Interviewer: The target is a 4Fe-4S ferredoxin-type domain-containing protein: MPKYGLLIDYDFCTGCHVCEVACKQEHNRPPGDWGIHVMEVEPKIAGGKLYYFPFPTDHCNLCGKRIAKGLQPACVQHCQANVMKFGKIEELINYIQGKTKTVLWVPH

The starting design is an 88-residue minibinder: PHYLSLEFVRRLVARLFEEEKVEGIEVGEIILEREGDEAILLIPVRIKLPNGEQILIAGMTILAKSVERDIRNLVRTINYVARKLQNQ

Designer: Every structure and binding outcome here is computed, not measured.

Interviewer: The Gln88→Asn variant and the starting binder bind about equally. True or false?

Designer: True, as predicted. Gln88, at the binder's tail, hydrogen-bonds to target Gln97, while the shorter Asn makes no lasting contact. That bond seems dispensable here. The starting design remains the baseline.

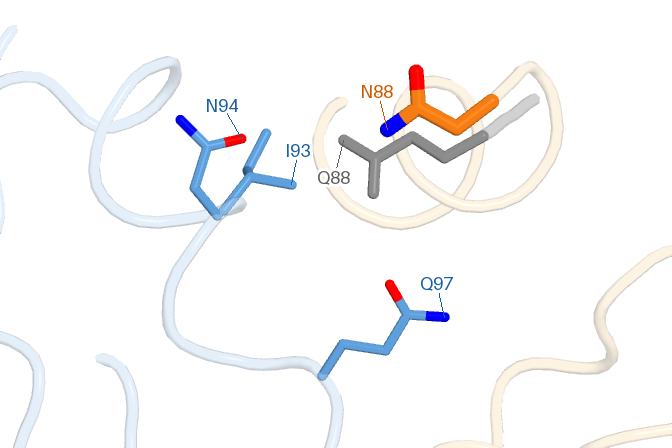
Gln88→Asn, with the old side chain gray, the new one orange, and target Ile93, Asn94 and Gln97 blue. Only one of the repeated predictions is pictured each time, with dashes for its possible hydrogen bonds; a bond that most other predictions lack is treated as absent in the text.

Interviewer: Can Gly28→Ile be regarded as beneficial?

Designer: Yes, predicted binding improves greatly. This loop glycine has no stable contact, whereas Ile rests against target Ile45. Neighbouring binder Glu29 gains contact with target Pro43 and hydrogen bonds to the backbone of Lys44 and Ile45, though binder Gln88 loses its bond. The added hydrophobic side chain probably helps settle one loop against the other. Ile28 joins the baseline.

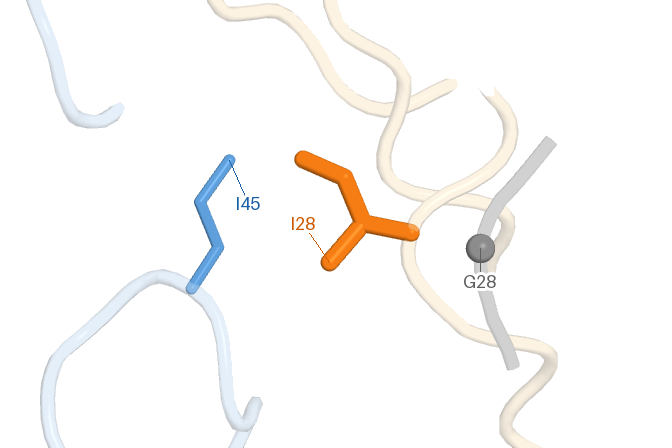
Gly28→Ile, with target Ile45.

Interviewer: True or false: Ala64→Glu would cost the binder some binding.

Designer: True, and the predicted loss is large. This loop alanine only grazes target Asp58 and His108. Glu puts a negative charge near Asp58, so repulsion is a likely cause. Binder Glu35 also loses contact with target His37 and Phe55. Ala64 stays.

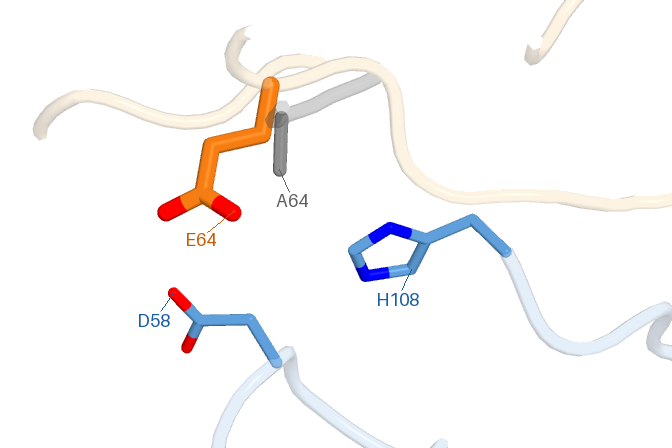
Ala64→Glu, with target Asp58 and His108.

Interviewer: How would Glu29→Ile change the interaction?

Designer: It is predicted to weaken it severely. In the binder's loop, Glu29 lies against target Pro43 and Lys44 and hydrogen-bonds to the backbone of Lys44 and Ile45. With Ile, no reliable bound arrangement emerges, perhaps because its side chain cannot form hydrogen bonds. The mutation is dropped.

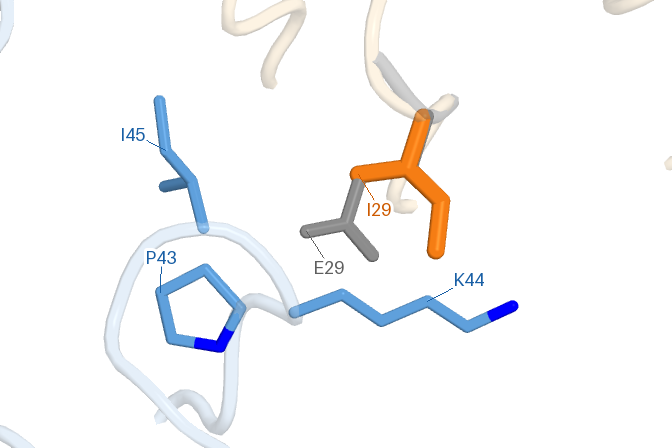
Glu29→Ile laid onto the baseline pose, with target Pro43, Lys44 and Ile45.

Interviewer: Tighter or looser binding after Glu29→Asp?

Designer: Looser, in the prediction. Asp still touches target Lys44 and forms a salt bridge with it, but the backbone hydrogen bonds disappear. It has the same charge and is one carbon shorter, which suggests that reach matters here. Glu29 stays.

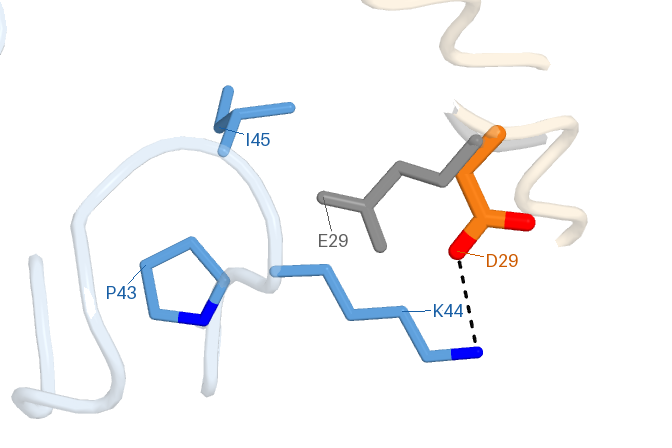
Glu29→Asp, with target Pro43, Lys44 and Ile45.

Interviewer: Does Ala58→Met make the binder stick better?

Designer: No, predicted binding stays roughly level. Ala58, on the binder's third strand, pairs its backbone with target Thr102 and Leu104 and touches Val103. Met keeps all that and also reaches target Tyr10, Pro43 and Phe53. Meanwhile, binder Leu42 loses target Val103 and binder Ile62 loses target His108, which may offset the gain. The baseline is unchanged.

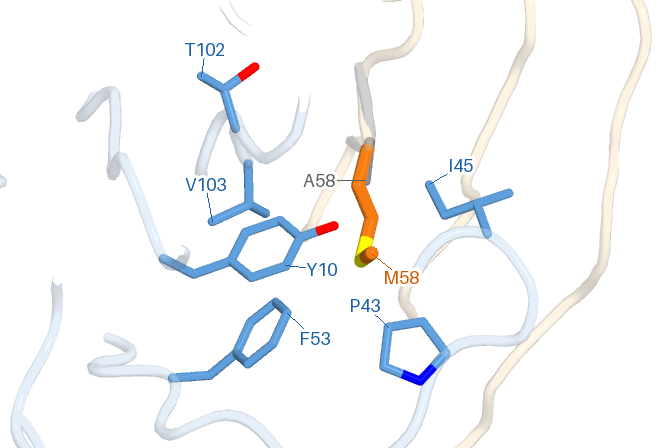
Ala58→Met, with target Tyr10, Pro43, Ile45, Phe53, Thr102 and Val103.

Interviewer: The Leu74→Phe variant and the baseline bind about equally. True or false?

Designer: False; the variant is predicted to bind far worse. Leu74, on the binder's second helix, sits against target Val106. With Phe, the complex cannot be modelled with confidence. Both are hydrophobic, so the rigid, bulkier ring may simply not fit. Leu74 stays.

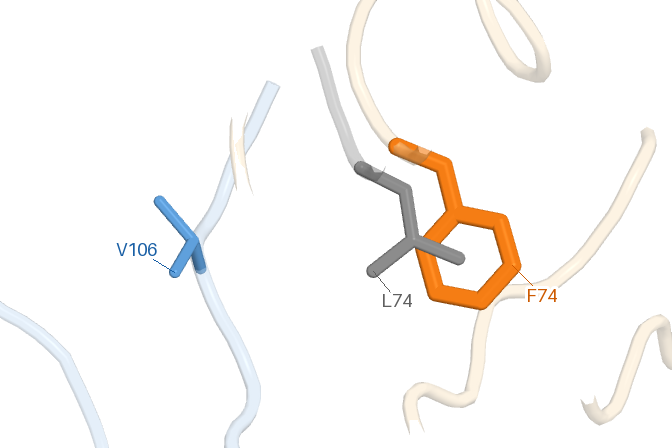
Leu74→Phe, with target Val106.

Interviewer: Is Met60→Arg beneficial for engaging the target?

Designer: No, it is predicted to be highly detrimental. Met60, on the binder's third strand, nestles among target Phe55, Val103 and Trp105 while its backbone pairs with Leu104 and Val106. Arg leaves the binder without a dependable placement, plausibly because burying a charge in that hydrophobic patch is costly. It is not kept.

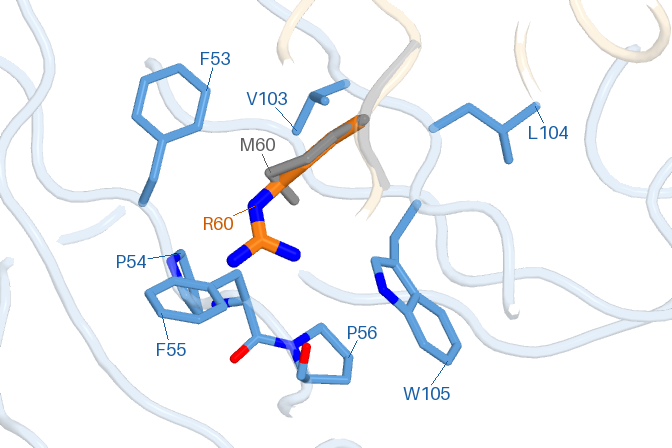
Met60→Arg laid onto the baseline pose, with target residues including Phe55, Val103 and Trp105.

Interviewer: True or false: Leu42→Phe would sacrifice some binding.

Designer: True, predicted binding falls. From the binder's second strand, Leu and Phe both contact target Phe53 and Val103, so the contacts don't explain the loss. Leu42 stays.

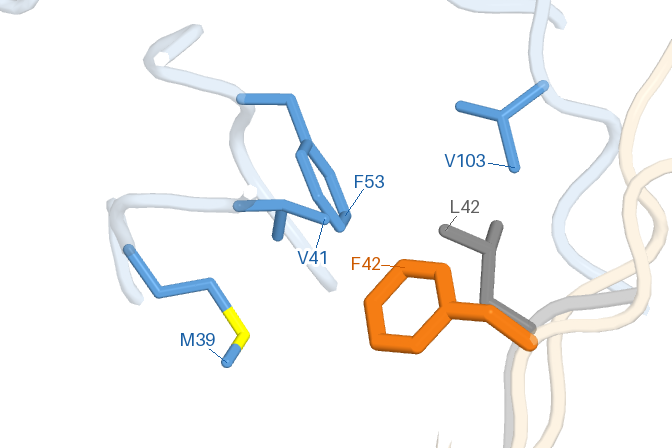
Leu42→Phe, with target Met39, Val41, Phe53 and Val103.

Interviewer: What would Glu29→Phe do to the interaction?

Designer: It is expected to weaken it sharply. No convincing complex is found. An aromatic ring cannot replace glutamate's hydrogen bonds to the backbone of target Lys44 and Ile45, and extra hydrophobic surface apparently doesn't compensate. The baseline stands.

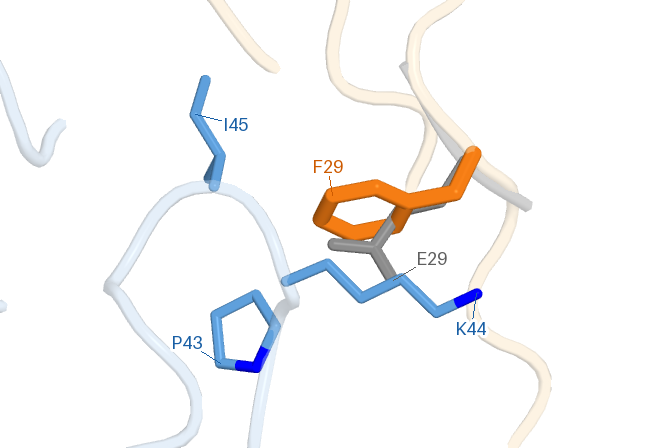
Glu29→Phe laid onto the baseline pose, with target Pro43, Lys44 and Ile45.

Interviewer: Tighter or looser after Met60→Glu?

Designer: Much looser, by prediction. As with Arg, the binder's position becomes uncertain. Since either charge fares badly, the surface formed by target Phe55, Val103 and Trp105 probably needs a nonpolar partner. Met60 stays.

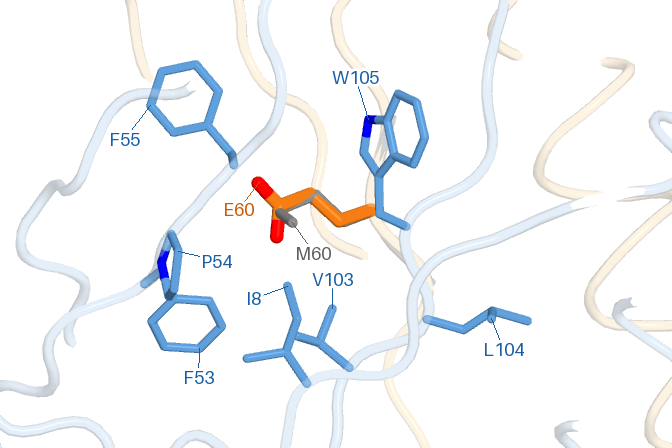
Met60→Glu laid onto the baseline pose, with target residues including Phe55, Val103 and Trp105.

Interviewer: Does Lys48→Pro help the binder stick?

Designer: Yes, it improves predicted binding. Neither residue, on the binder's second strand, keeps contact with the target, so the effect looks indirect, perhaps through proline restricting the backbone. Binder Leu42 gains target Val41, and binder Gln54 touches target Ile96 and hydrogen-bonds to its backbone. Binder Glu29 gives up its bond to target Ile45, and binder Glu35 leaves target His37 and Phe55. Pro48 joins Ile28 in the baseline.

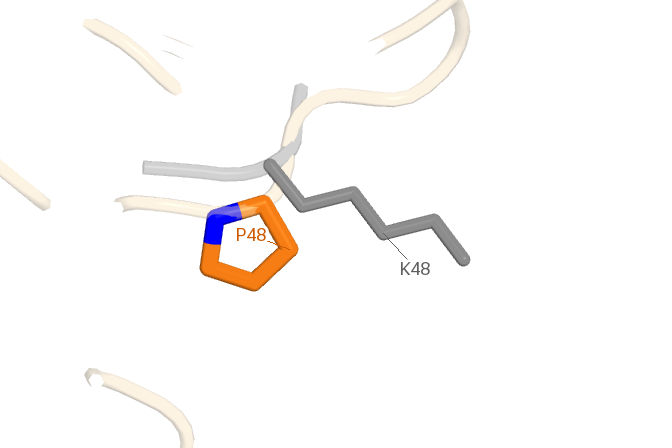
Lys48→Pro, with no target residue near enough to be drawn.

Interviewer: The Ile55→Ala variant binds about as well as this baseline. True or false?

Designer: False; its predicted binding is far worse. Ile55, on the binder's third strand, leans on target Ile45, and Ala loses that contact. The binder shifts, its Ala58 pairing with target Thr102 and Leu104 as it did before Pro48, and the new contacts with target Val41 and Ile96 vanish. The larger side chain may hold the strand in its newer alignment. Ile55 stays.

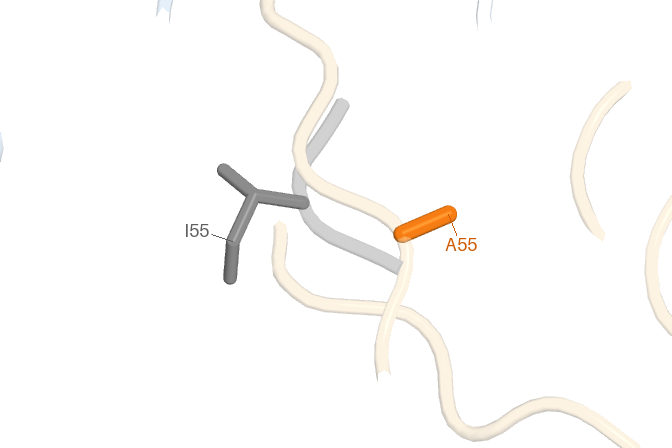
Ile55→Ala, with the old binder laid onto the new pose and no target residue near enough to be drawn.

Interviewer: Can Val81→Leu be counted as beneficial?

Designer: No, the prediction is strongly unfavorable. Val81, on the binder's second helix, meets Ile93 on a target helix. Leu gives no trustworthy docking, suggesting that this spot has little room for a longer, differently branched side chain. Val81 stays.

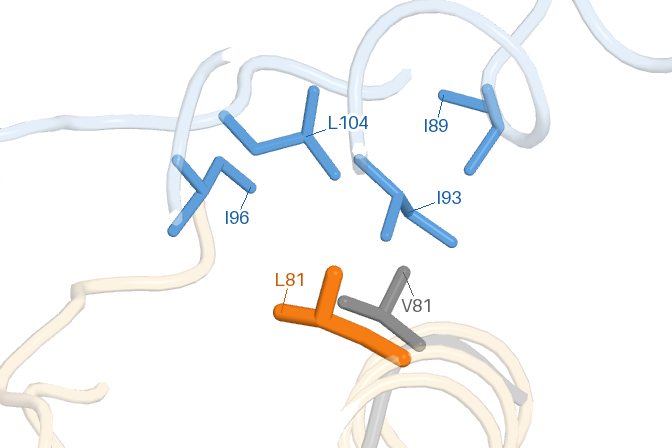
Val81→Leu, with target Ile89, Ile93, Ile96 and Leu104.

Interviewer: True or false: Glu29→Tyr would cost some binding.

Designer: True, a great deal in the model. Glu touches target Pro43 and Lys44 and bonds to the Lys44 backbone, while Tyr finds no consistent partner. Binder Ile31 also loses target Pro43, and binder Ile57 loses its backbone pairing with target Thr102. A hydroxyl on a bulky ring seems a poor substitute for a flexible acid. Glu29 stays.

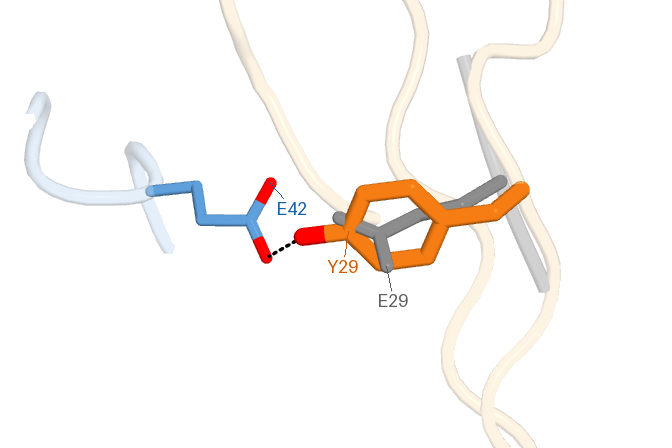
Glu29→Tyr, with the old binder laid onto the new pose and target Glu42 drawn.

Interviewer: How would Gln88→Met change the interaction?

Designer: It would weaken predicted binding greatly. In this baseline, Gln88 hydrogen-bonds to target Asn94 and Gln97. Met trades those bonds for packing against Ile93 and Gln97, and binder Gln54 and Leu42 lose target Ile96 and Val41, respectively. Asn is tolerated in the starting design without such bonds, so either they matter more now or the wider changes are responsible. Gln88 stays.

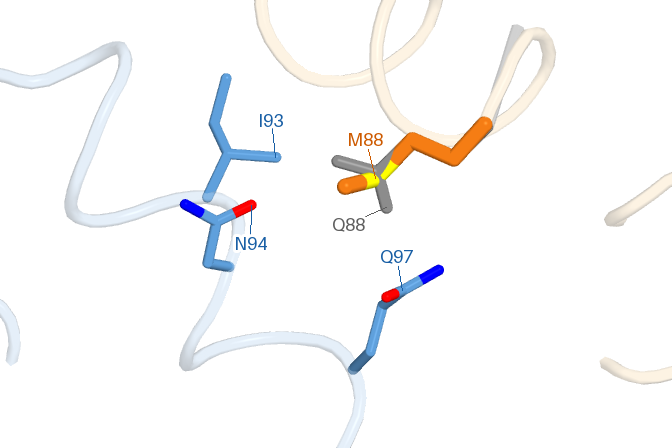
Gln88→Met, with target Ile93, Asn94 and Gln97.

Interviewer: Tighter or looser after Ala58→Leu?

Designer: Tighter, as modelled. In the present pose, both Ala and Leu merely brush target Leu104, so direct contact doesn't explain it. Binder Leu56 gains target Thr102 and binder Leu85 gains target Ile96, while binder Gln54 and Met60 lose packing with target Gln97 and Val106. Leu may adjust the binder's own packing. The round with Met here uses a different baseline, so the two aren't directly comparable. Leu58 is carried forward.

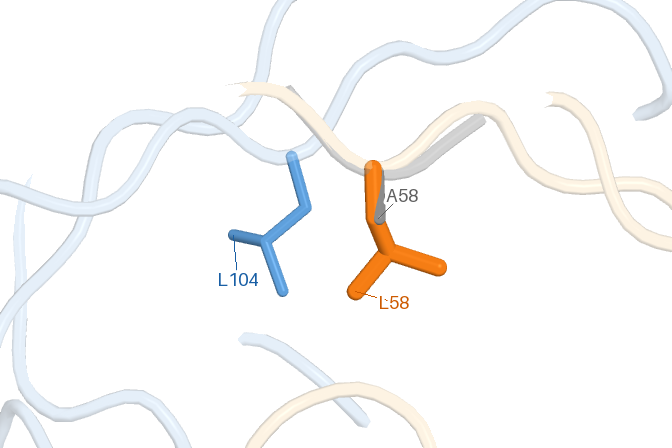
Ala58→Leu, with target Leu104.

Interviewer: Does Thr77→Ile make the binder hold on better?

Designer: No, predicted binding is about the same. On the binder's second helix, Thr touches target Met1, whereas Ile meets Ile89 and Val106. Binder Met60 regains target Val106, but binder Tyr80 loses target Glu90. It looks like an even trade, and Thr77 stays.

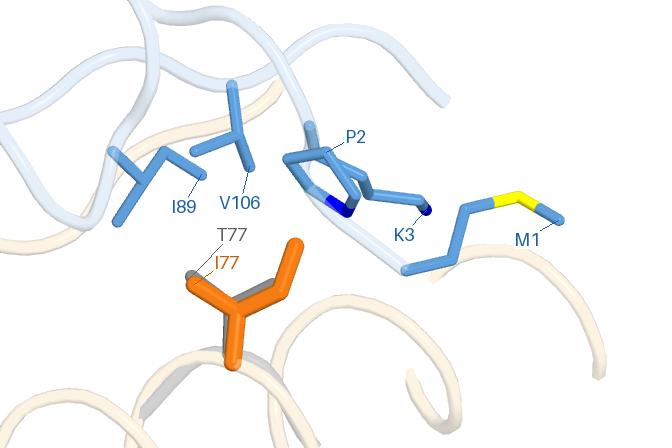
Thr77→Ile, with target Met1, Pro2, Lys3, Ile89 and Val106.

Interviewer: The Thr61→Met variant and the baseline bind about equally. True or false?

Designer: False; the variant is predicted to bind much worse. Thr61, on the binder's third strand, hydrogen-bonds to the backbone of target Pro56 and touches Thr57 and Asp58. Met contacts target Val106 and His108 instead, the binder moves, and its Gln54 loses target Ile96. The small hydroxyl-bearing side chain probably helps anchor the strand. Thr61 stays.

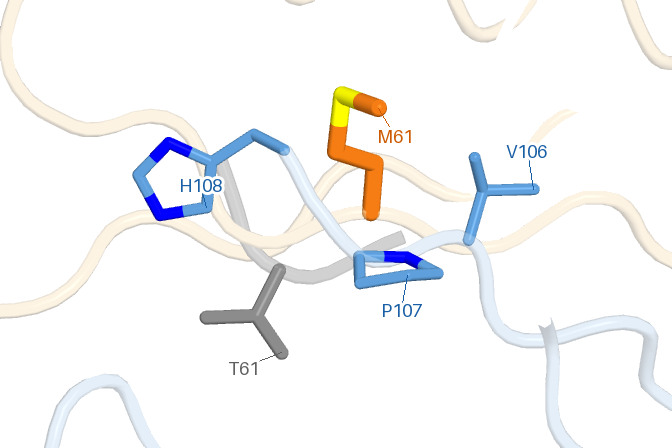
Thr61→Met, with the old binder laid onto the new pose and target Val106, Pro107 and His108 drawn.

Interviewer: Which design comes out best overall?

Designer: The one combining Gly28→Ile, Lys48→Pro and Ala58→Leu, which has a confidently modelled interface and is predicted to bind far better than the start: PHYLSLEFVRRLVARLFEEEKVEGIEVIEIILEREGDEAILLIPVRIPLPNGEQILILGMTILAKSVERDIRNLVRTINYVARKLQNQ

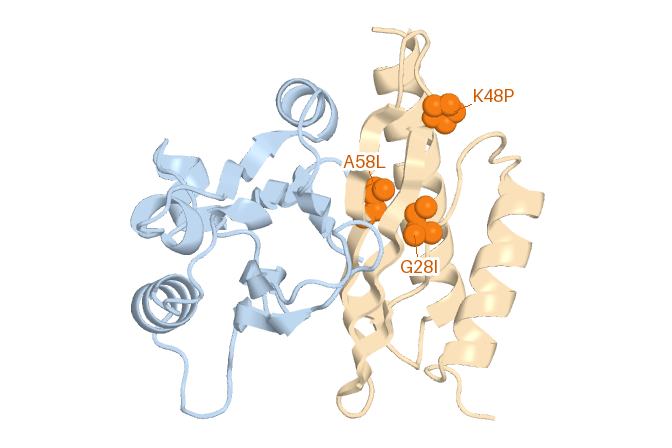
The final complex, with the target pale blue, the binder pale orange, and side chains that differ from the start as orange spheres.

Interviewer: What does this target want from a binder?

Designer: The predictions favor a strand paired with target Thr102, Leu104 and Val106, supplied in the final design by the backbone of binder Ile57 and Gly59. Beside it, they favor hydrophobic cover for target Ile45 from binder Ile28 and Ile55. They also favor polar side chains that reach the target's backbone: binder Glu29 to Lys44, and binder Thr61 to Pro56. Binder Pro48 and Leu58 appear to help indirectly.

Hydrophobic size seems to matter too. On the binder, the predictions prefer Leu to Phe at positions 42 and 74, and Val to Leu at 81, facing target Ile93. They disfavor a charge at binder position 60, an added acid at 64 near target Asp58, Met at 61 or 88, trimming Ile55, and replacing Glu29 with a shorter acid or a hydrophobic or aromatic residue.